User: The target is an enoyl-CoA hydratase/isomerase family protein from Sphingomonadaceae.

Target sequence: MDMMTTNADVLTIKEGQGGRLRLNRPKALHSLNRQMVRDMASALLEWRDDPEVRIILIDHAEGRGFCAGGDVVDIANSVDGADAAARAFFFDEYRLNHLEYTYPKPGVAFMDGITMGGGVGIALPCRYRVATERTVLAMPETTIGIFPDVGGGRYLSRLRGGWRNSWR

Starting minibinder: MITLLEFLKILVEWAKENKSEESREPAKWVYRILMEQAKENGILSSDGSKEFQEEVEKFKKLMK

This is the structural model for those sequences.
Amino acid sequence: MDMMTTNADVLTIKEGQGGRLRLNRPKALHSLNRQMVRDMASALLEWRDDPEVRIILIDHAEGRGFCAGGDVVDIANSVDGADAAARAFFFDEYRLNHLEYTYPKPGVAFMDGITMGGGVGIALPCRYRVATERTVLAMPETTIGIFPDVGGGRYLSRLRGGWRNSWR
Amino acid sequence: MITLLEFLKILVEWAKENKSEESREPAKWVYRILMEQAKENGILSSDGSKEFQEEVEKFKKLMK
Repeated sequence: MDMMTTNADVLTIKEGQGGRLRLNRPKALHSLNRQMVRDMASALLEWRDDPEVRIILIDHAEGRGFCAGGDVVDIANSVDGADAAARAFFFDEYRLNHLEYTYPKPGVAFMDGITMGGGVGIALPCRYRVATERTVLAMPETTIGIFPDVGGGRYLSRLRGGWRNSWR
Repeated sequence: MITLLEFLKILVEWAKENKSEESREPAKWVYRILMEQAKENGILSSDGSKEFQEEVEKFKKLMK
């Protein structure tokens, strides 16, 4: 069992036959930086063949956000330049999303908050995407909560509602 | 997307179909975490309290 620290930007916790990815940047609406993406991918790779991990949960620490997407401020402040940092981040993010999409174990995203951009990207591959009255989905061009049809509505129509008949 | 109530109903149906303690452990784990977070965040089900409470009791009874 990996020991988590309360200072990490994402907490990776193995417990109760589950793997928990708990986003932990409340002041940034749990936006993703590159290290979080790498930590999540590492945990998922470790858990993929671990018989003690039967289900994945993505949730978040306190605050109004589930995940507001990629952290553009972090990318802009990169010492390697914003373009190189952006490419590195998006490559790792794509790799993470692909790993989630092909994952052999069910995932649950508890999307109890503001969910935007890359935040939608980490939730979409989950078998269950659980929403609450606090859930607000947004794409760069729209806010989805009240008006899901523009861009976001098309995006929402591709979300998997319900389970595909198996609980693995 | 599904609501928390709809997800709880899925867990109840899954528990009815999978009766061993070992097969139910993942559902118990996710149930506990989601309920704790819902309580901490003041989340209220849009379906009102009665139907939600009925599903909670169904789940608890199946988990003993």

All structures and outcomes here are model predictions, so experiments might show something different.

Is W14->F/W29->Y a predicted downgrade from the starting design, our reference?

Reply: No, essentially a lateral move. Binder position 14, in helix 1, loses target W167. In helix 2, the smaller Y29 still covers target E15 and L57 but loses tryptophan's hydrogen bonds, which appear dispensable.

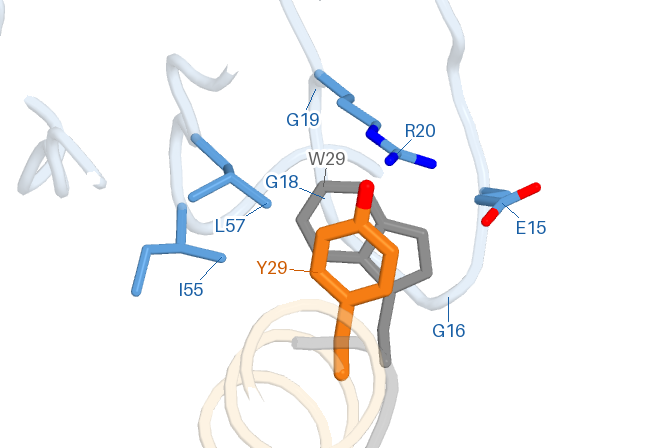
W29->Y beside target E15, I55 and L57, with the old side chain gray, the new orange and the target blue. Dashes in these pictures mark polar contacts in a single prediction; a bond that most other predictions lack is treated as absent in the text.

User: Is binding likely to be reinforced by L11->F/N41->D?

Reply: No, likely badly undermined, with no reliable pose. Binder L11 originally touches target W167, and N41 hydrogen-bonds to target D112. Aspartate might repel D112, though the bulkier F11 could also be responsible.

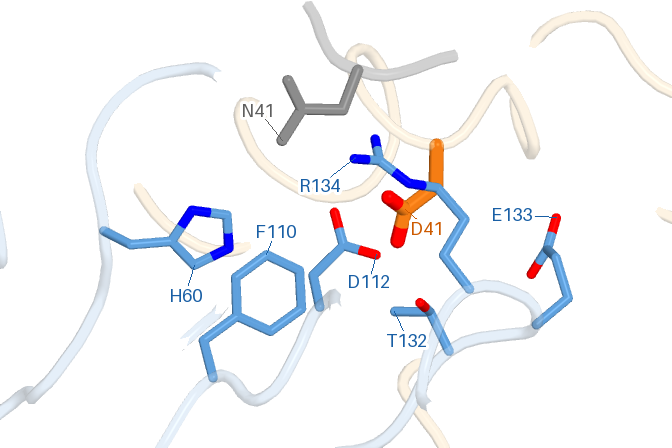
N41->D overlaid on the reference pose near target D112 and R134.

User: I2->M/P26->Q would impair predicted recognition. True?

Reply: True. Near the binder's N-terminus, M2 keeps the backbone bonds to target R129 and A131 but loses Y128. Polar Q26, in helix 2, retains target I55 but loses R54. Thinner packing may explain the decline.

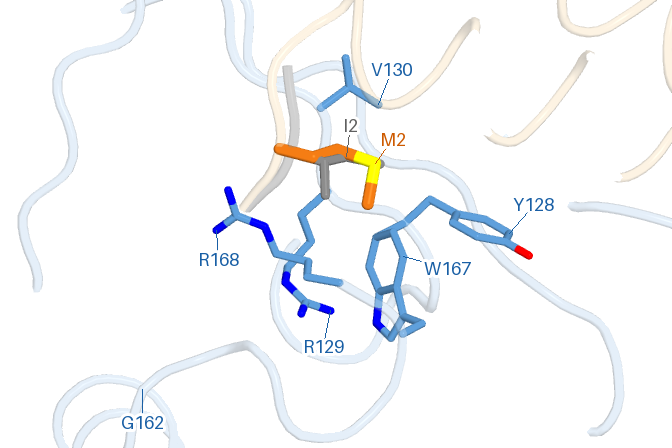
I2->M beside target Y128, R129 and V130.

User: Should F7->V/W14->E count as a predicted downgrade?

Reply: Yes, a large one, leaving no dependable pose. These helix 1 aromatics originally share target W167, and F7 also covers V108, Y128 and V130. Small valine and charged glutamate probably suit this hydrophobic patch poorly.

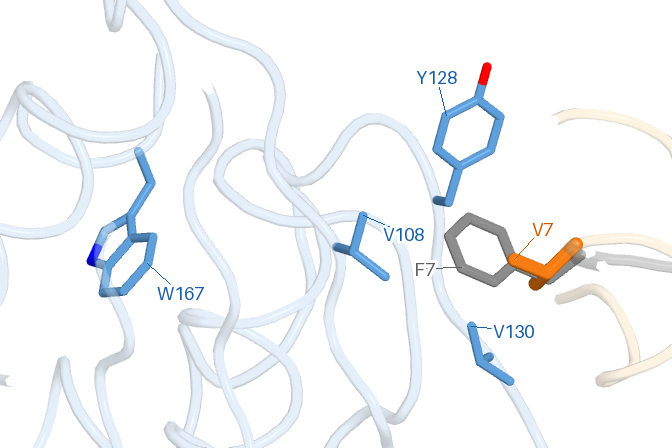
F7->V beside target V108, Y128, V130 and W167.

User: Is L34->I/N41->S likely to strengthen the interaction?

Reply: No, likely to weaken it. In helix 2, I34 loses leucine's hold on target L57 and F110, perhaps because it branches nearer the backbone. S41 touches target T132 but gives up hydrogen bonds to D112 and R134.

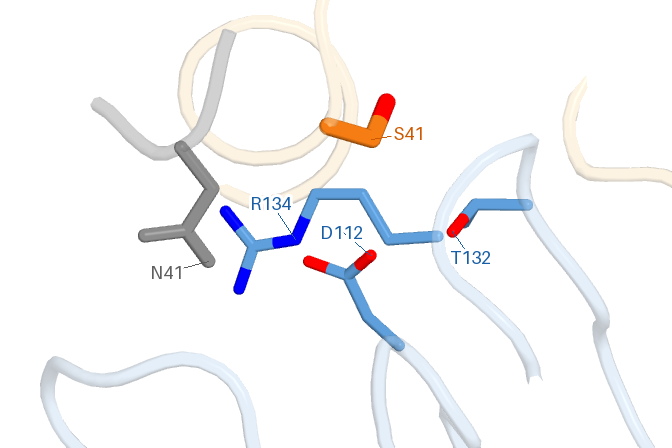
N41->S near target D112, T132 and R134, with the old binder overlaid on the new pose.

User: E25->F/S45->P would hurt recognition. True?

Reply: Not true; predicted recognition stays steady. In helix 2, F25 adds target G16 to the existing Q17 contact, while binder W29 loses G16. Loop position 45 merely grazes target E133 as serine and has no lasting contact as proline.

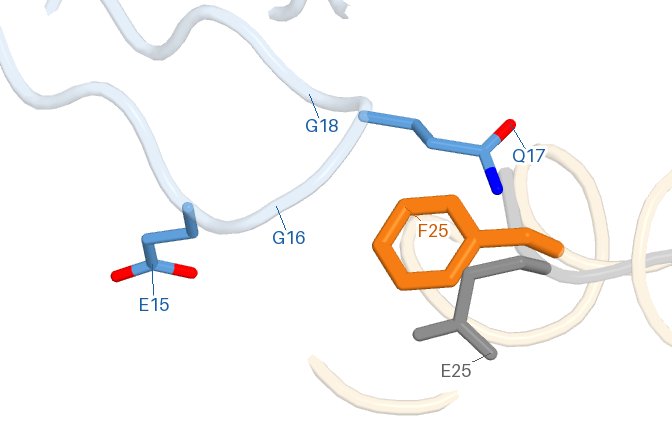
E25->F beside target G16 and Q17.

User: Is E22->W/L34->A a predicted step down?

Reply: Yes. Binder E22 only brushes target Q17 and R54, and tryptophan finds no stable partner. A34 keeps target F110 but loses L57, suggesting that leucine's reach matters.

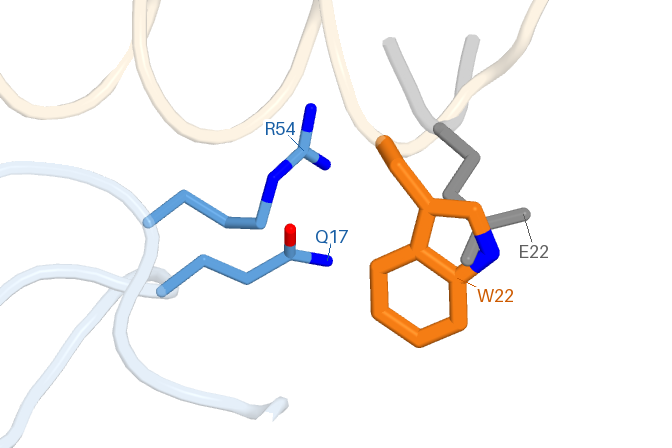
E22->W near target Q17 and R54.

User: Is E40->R/I43->M likely to reinforce binding?

Reply: Yes, and this becomes the reference. Late in helix 2, where glutamate has no steady partner, R40 forms a salt bridge with target D112 and a hydrogen bond to A61's backbone. That plausibly outweighs nearby positive R134. Loop residue M43 loses target D112 and T132, and neither replacement's effect is isolated.

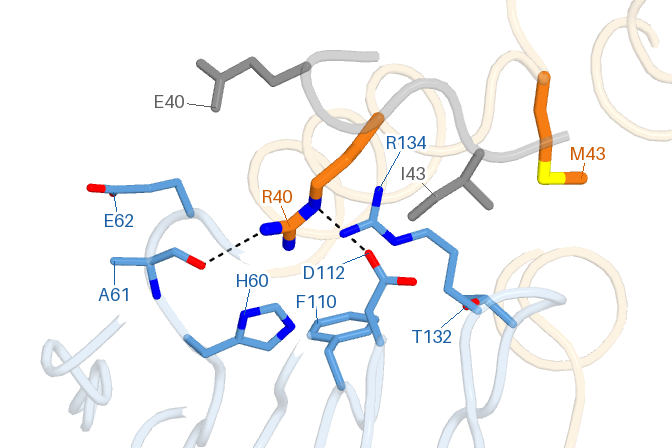
E40->R/I43->M near target A61, D112, T132 and R134.

User: L34->I/E36->Y would impair recognition. True?

Reply: True, as predicted. Binder position 34 touches target F110 either way. Y36, in helix 2, trades a salt bridge with target R20 for a hydrogen bond to R22, possibly a poor exchange beside these positive residues.

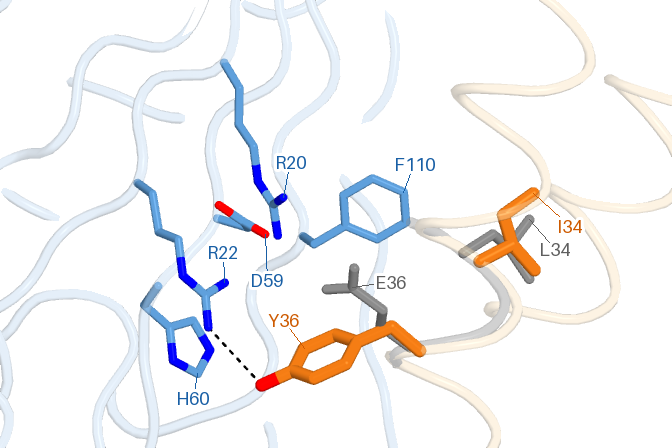
L34->I/E36->Y near target R20, R22 and F110.

User: Should E36->Q/N41->L be considered a downgrade?

Reply: Yes, a predicted downgrade. Neutral Q36 reduces the salt bridge with target R20 to a hydrogen bond. L41 still touches target T132 and R134, but its nonpolar side chain drops asparagine's hydrogen bonds to D112 and T132. Either loss could matter.

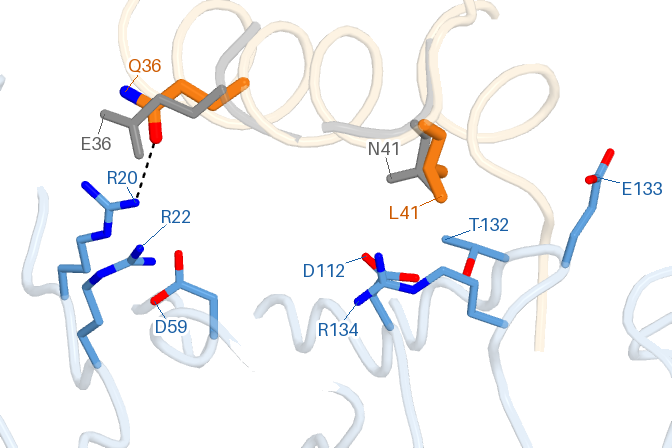
E36->Q/N41->L near target R20, D112, T132 and R134.

User: Is the interaction likely to benefit from P26->L/N41->S?

Reply: Yes, and both replacements join the reference. L26 keeps target Q17 and R54 and adds hydrophobic I55, while binder S23 gains a hydrogen bond to R54. S41 stays against target T132 and R134 without asparagine's hydrogen bonds. Serine also appears in an earlier, poorer design, so leucine is the likelier, though unproven, contributor.

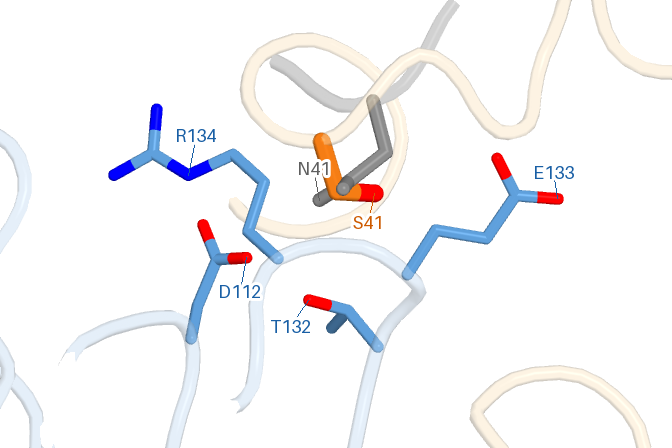
N41->S near target D112, T132 and R134.

User: W29->D/M35->E would weaken recognition. True?

Reply: Not true; predicted recognition holds steady. D29 keeps target G16 and hydrogen-bonds to Q17's backbone, but abandons tryptophan's broad coverage, including R20, I55 and L57. Binder position 35 stays uninvolved. The contacts do not explain this tolerance.

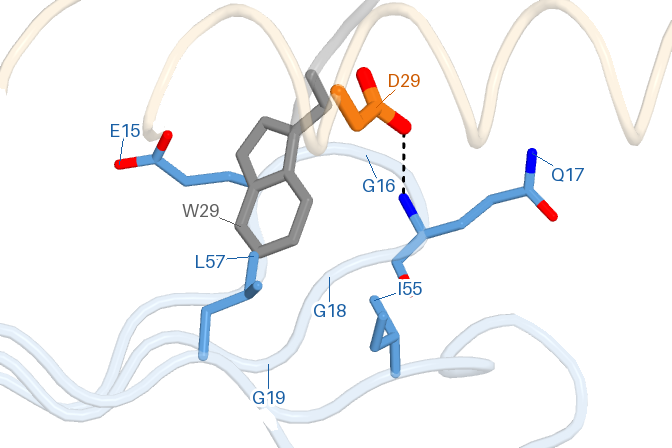
W29->D near target G16, Q17, I55 and L57.

User: Is L4->I/I33->V a predicted downgrade?

Reply: Yes. In helix 1, I4 keeps target T132 but loses F110, V130 and the backbone bond to A131. The smaller V33 retains target R20, L57 and F110, so the shape change at position 4 seems the likelier cause.

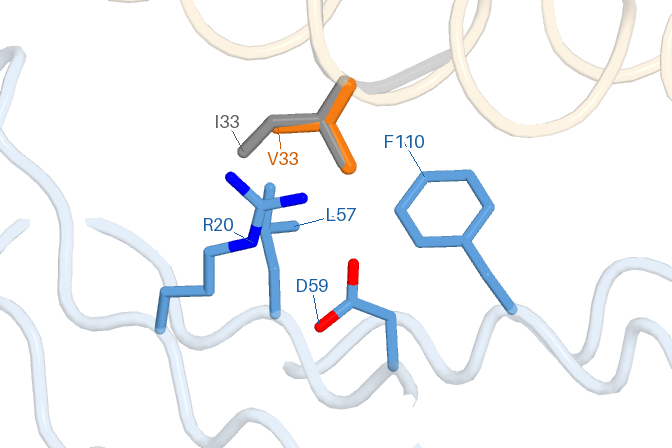
I33->V beside target R20, L57 and F110.

User: Is K9->M/E55->Q likely to reinforce binding?

Reply: No, likely to leave it as is. These binder positions, in helices 1 and 3, make no consistent target contact before or after.

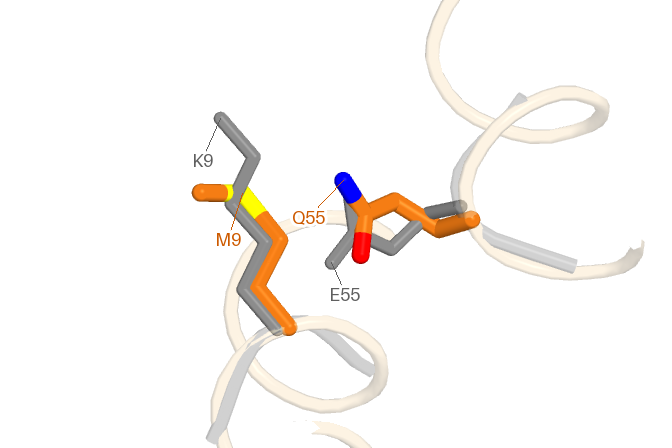
K9->M/E55->Q, with no target residue close enough to draw.

User: L4->F/L26->P would impair predicted recognition. True?

Reply: True, severely. F4 keeps target F110, V130 and T132 but loses the backbone bond to A131, perhaps through its bulk. P26 gives up target I55, and binder S23's bond to R54 disappears.

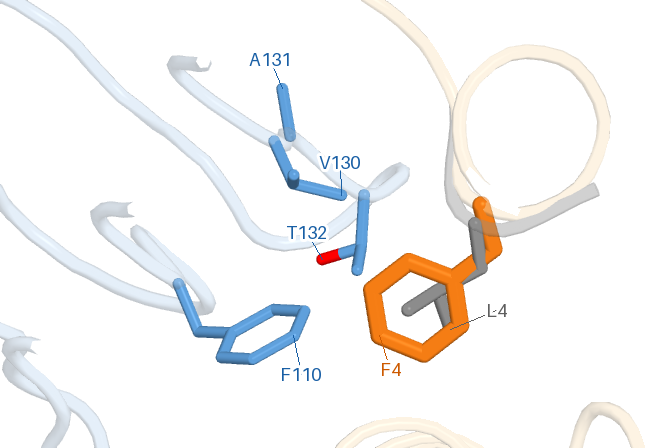
L4->F beside target F110, V130, A131 and T132.

User: Is M43->A/K50->P a step down?

Reply: Yes, a predicted one. Unlike methionine, A43 touches target T132 and R134, but the pose shifts and binder L4 and F7 lose target F110. Position 50 stays out of contact, though proline might disturb helix 3.

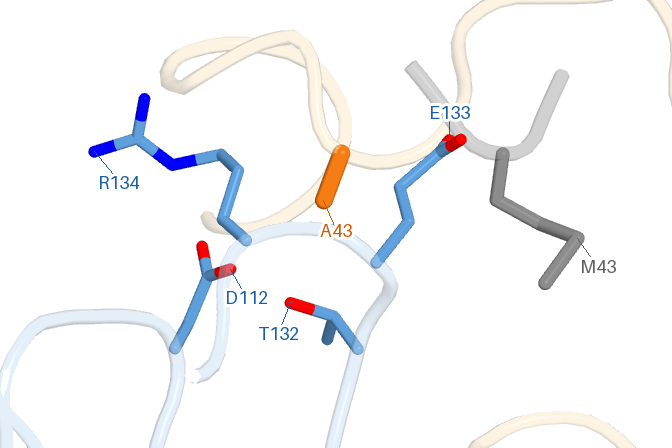
M43->A near target T132 and R134, with the old binder overlaid on the new pose.

User: Is I33->W/R40->A likely to strengthen binding?

Reply: No, likely to undermine it greatly. W33 keeps isoleucine's partners and adds target V108 and a hydrogen bond to D59. A40 forfeits the salt bridge to target D112 and hydrogen bonds to H60 and A61. That loss, crowding by tryptophan, or both may be responsible.

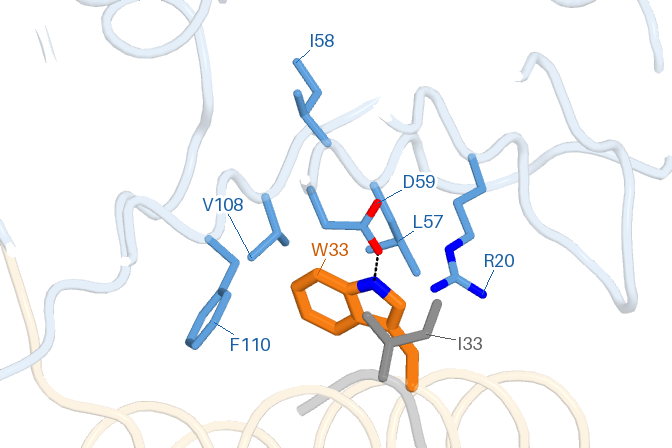
I33->W beside target L57, D59, V108 and F110.

User: Which design is best overall, and what does this target want?

Reply: The best predicted design carries P26->L/E40->R/N41->S/I43->M and has a confidently modelled interface.

Final sequence: MITLLEFLKILVEWAKENKSEESRELAKWVYRILMEQAKRSGMLSSDGSKEFQEEVEKFKKLMK

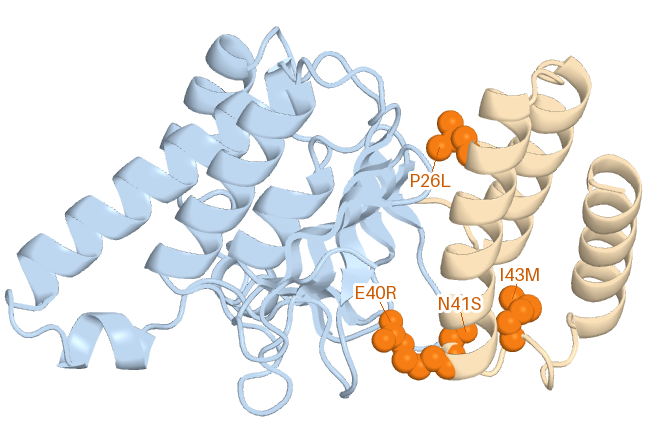
The final complex, with the target pale blue, the binder pale orange and side chains differing from the start as orange spheres.

The predictions favor binder I2, L4 and F7 against the target's hydrophobic strands around F110, Y128 and V130, with backbone bonds to R129 and A131. Along helix 2, they favor aliphatic L26 at target I55, I33 at L57 and L34 at F110. Charges should complement the target, with binder E36 facing R20 and R22, and R40 facing D112. Small, polar serine is accommodated at 41, while position 29 is tolerant despite its broad contact.

Replacements come in pairs, so individual blame is uncertain. Still, the predictions argue against reshaping binder L4, I33 or L34, shrinking F7, removing the charge at 36 or 40, placing aspartate or leucine at 41, and putting proline in helix 3.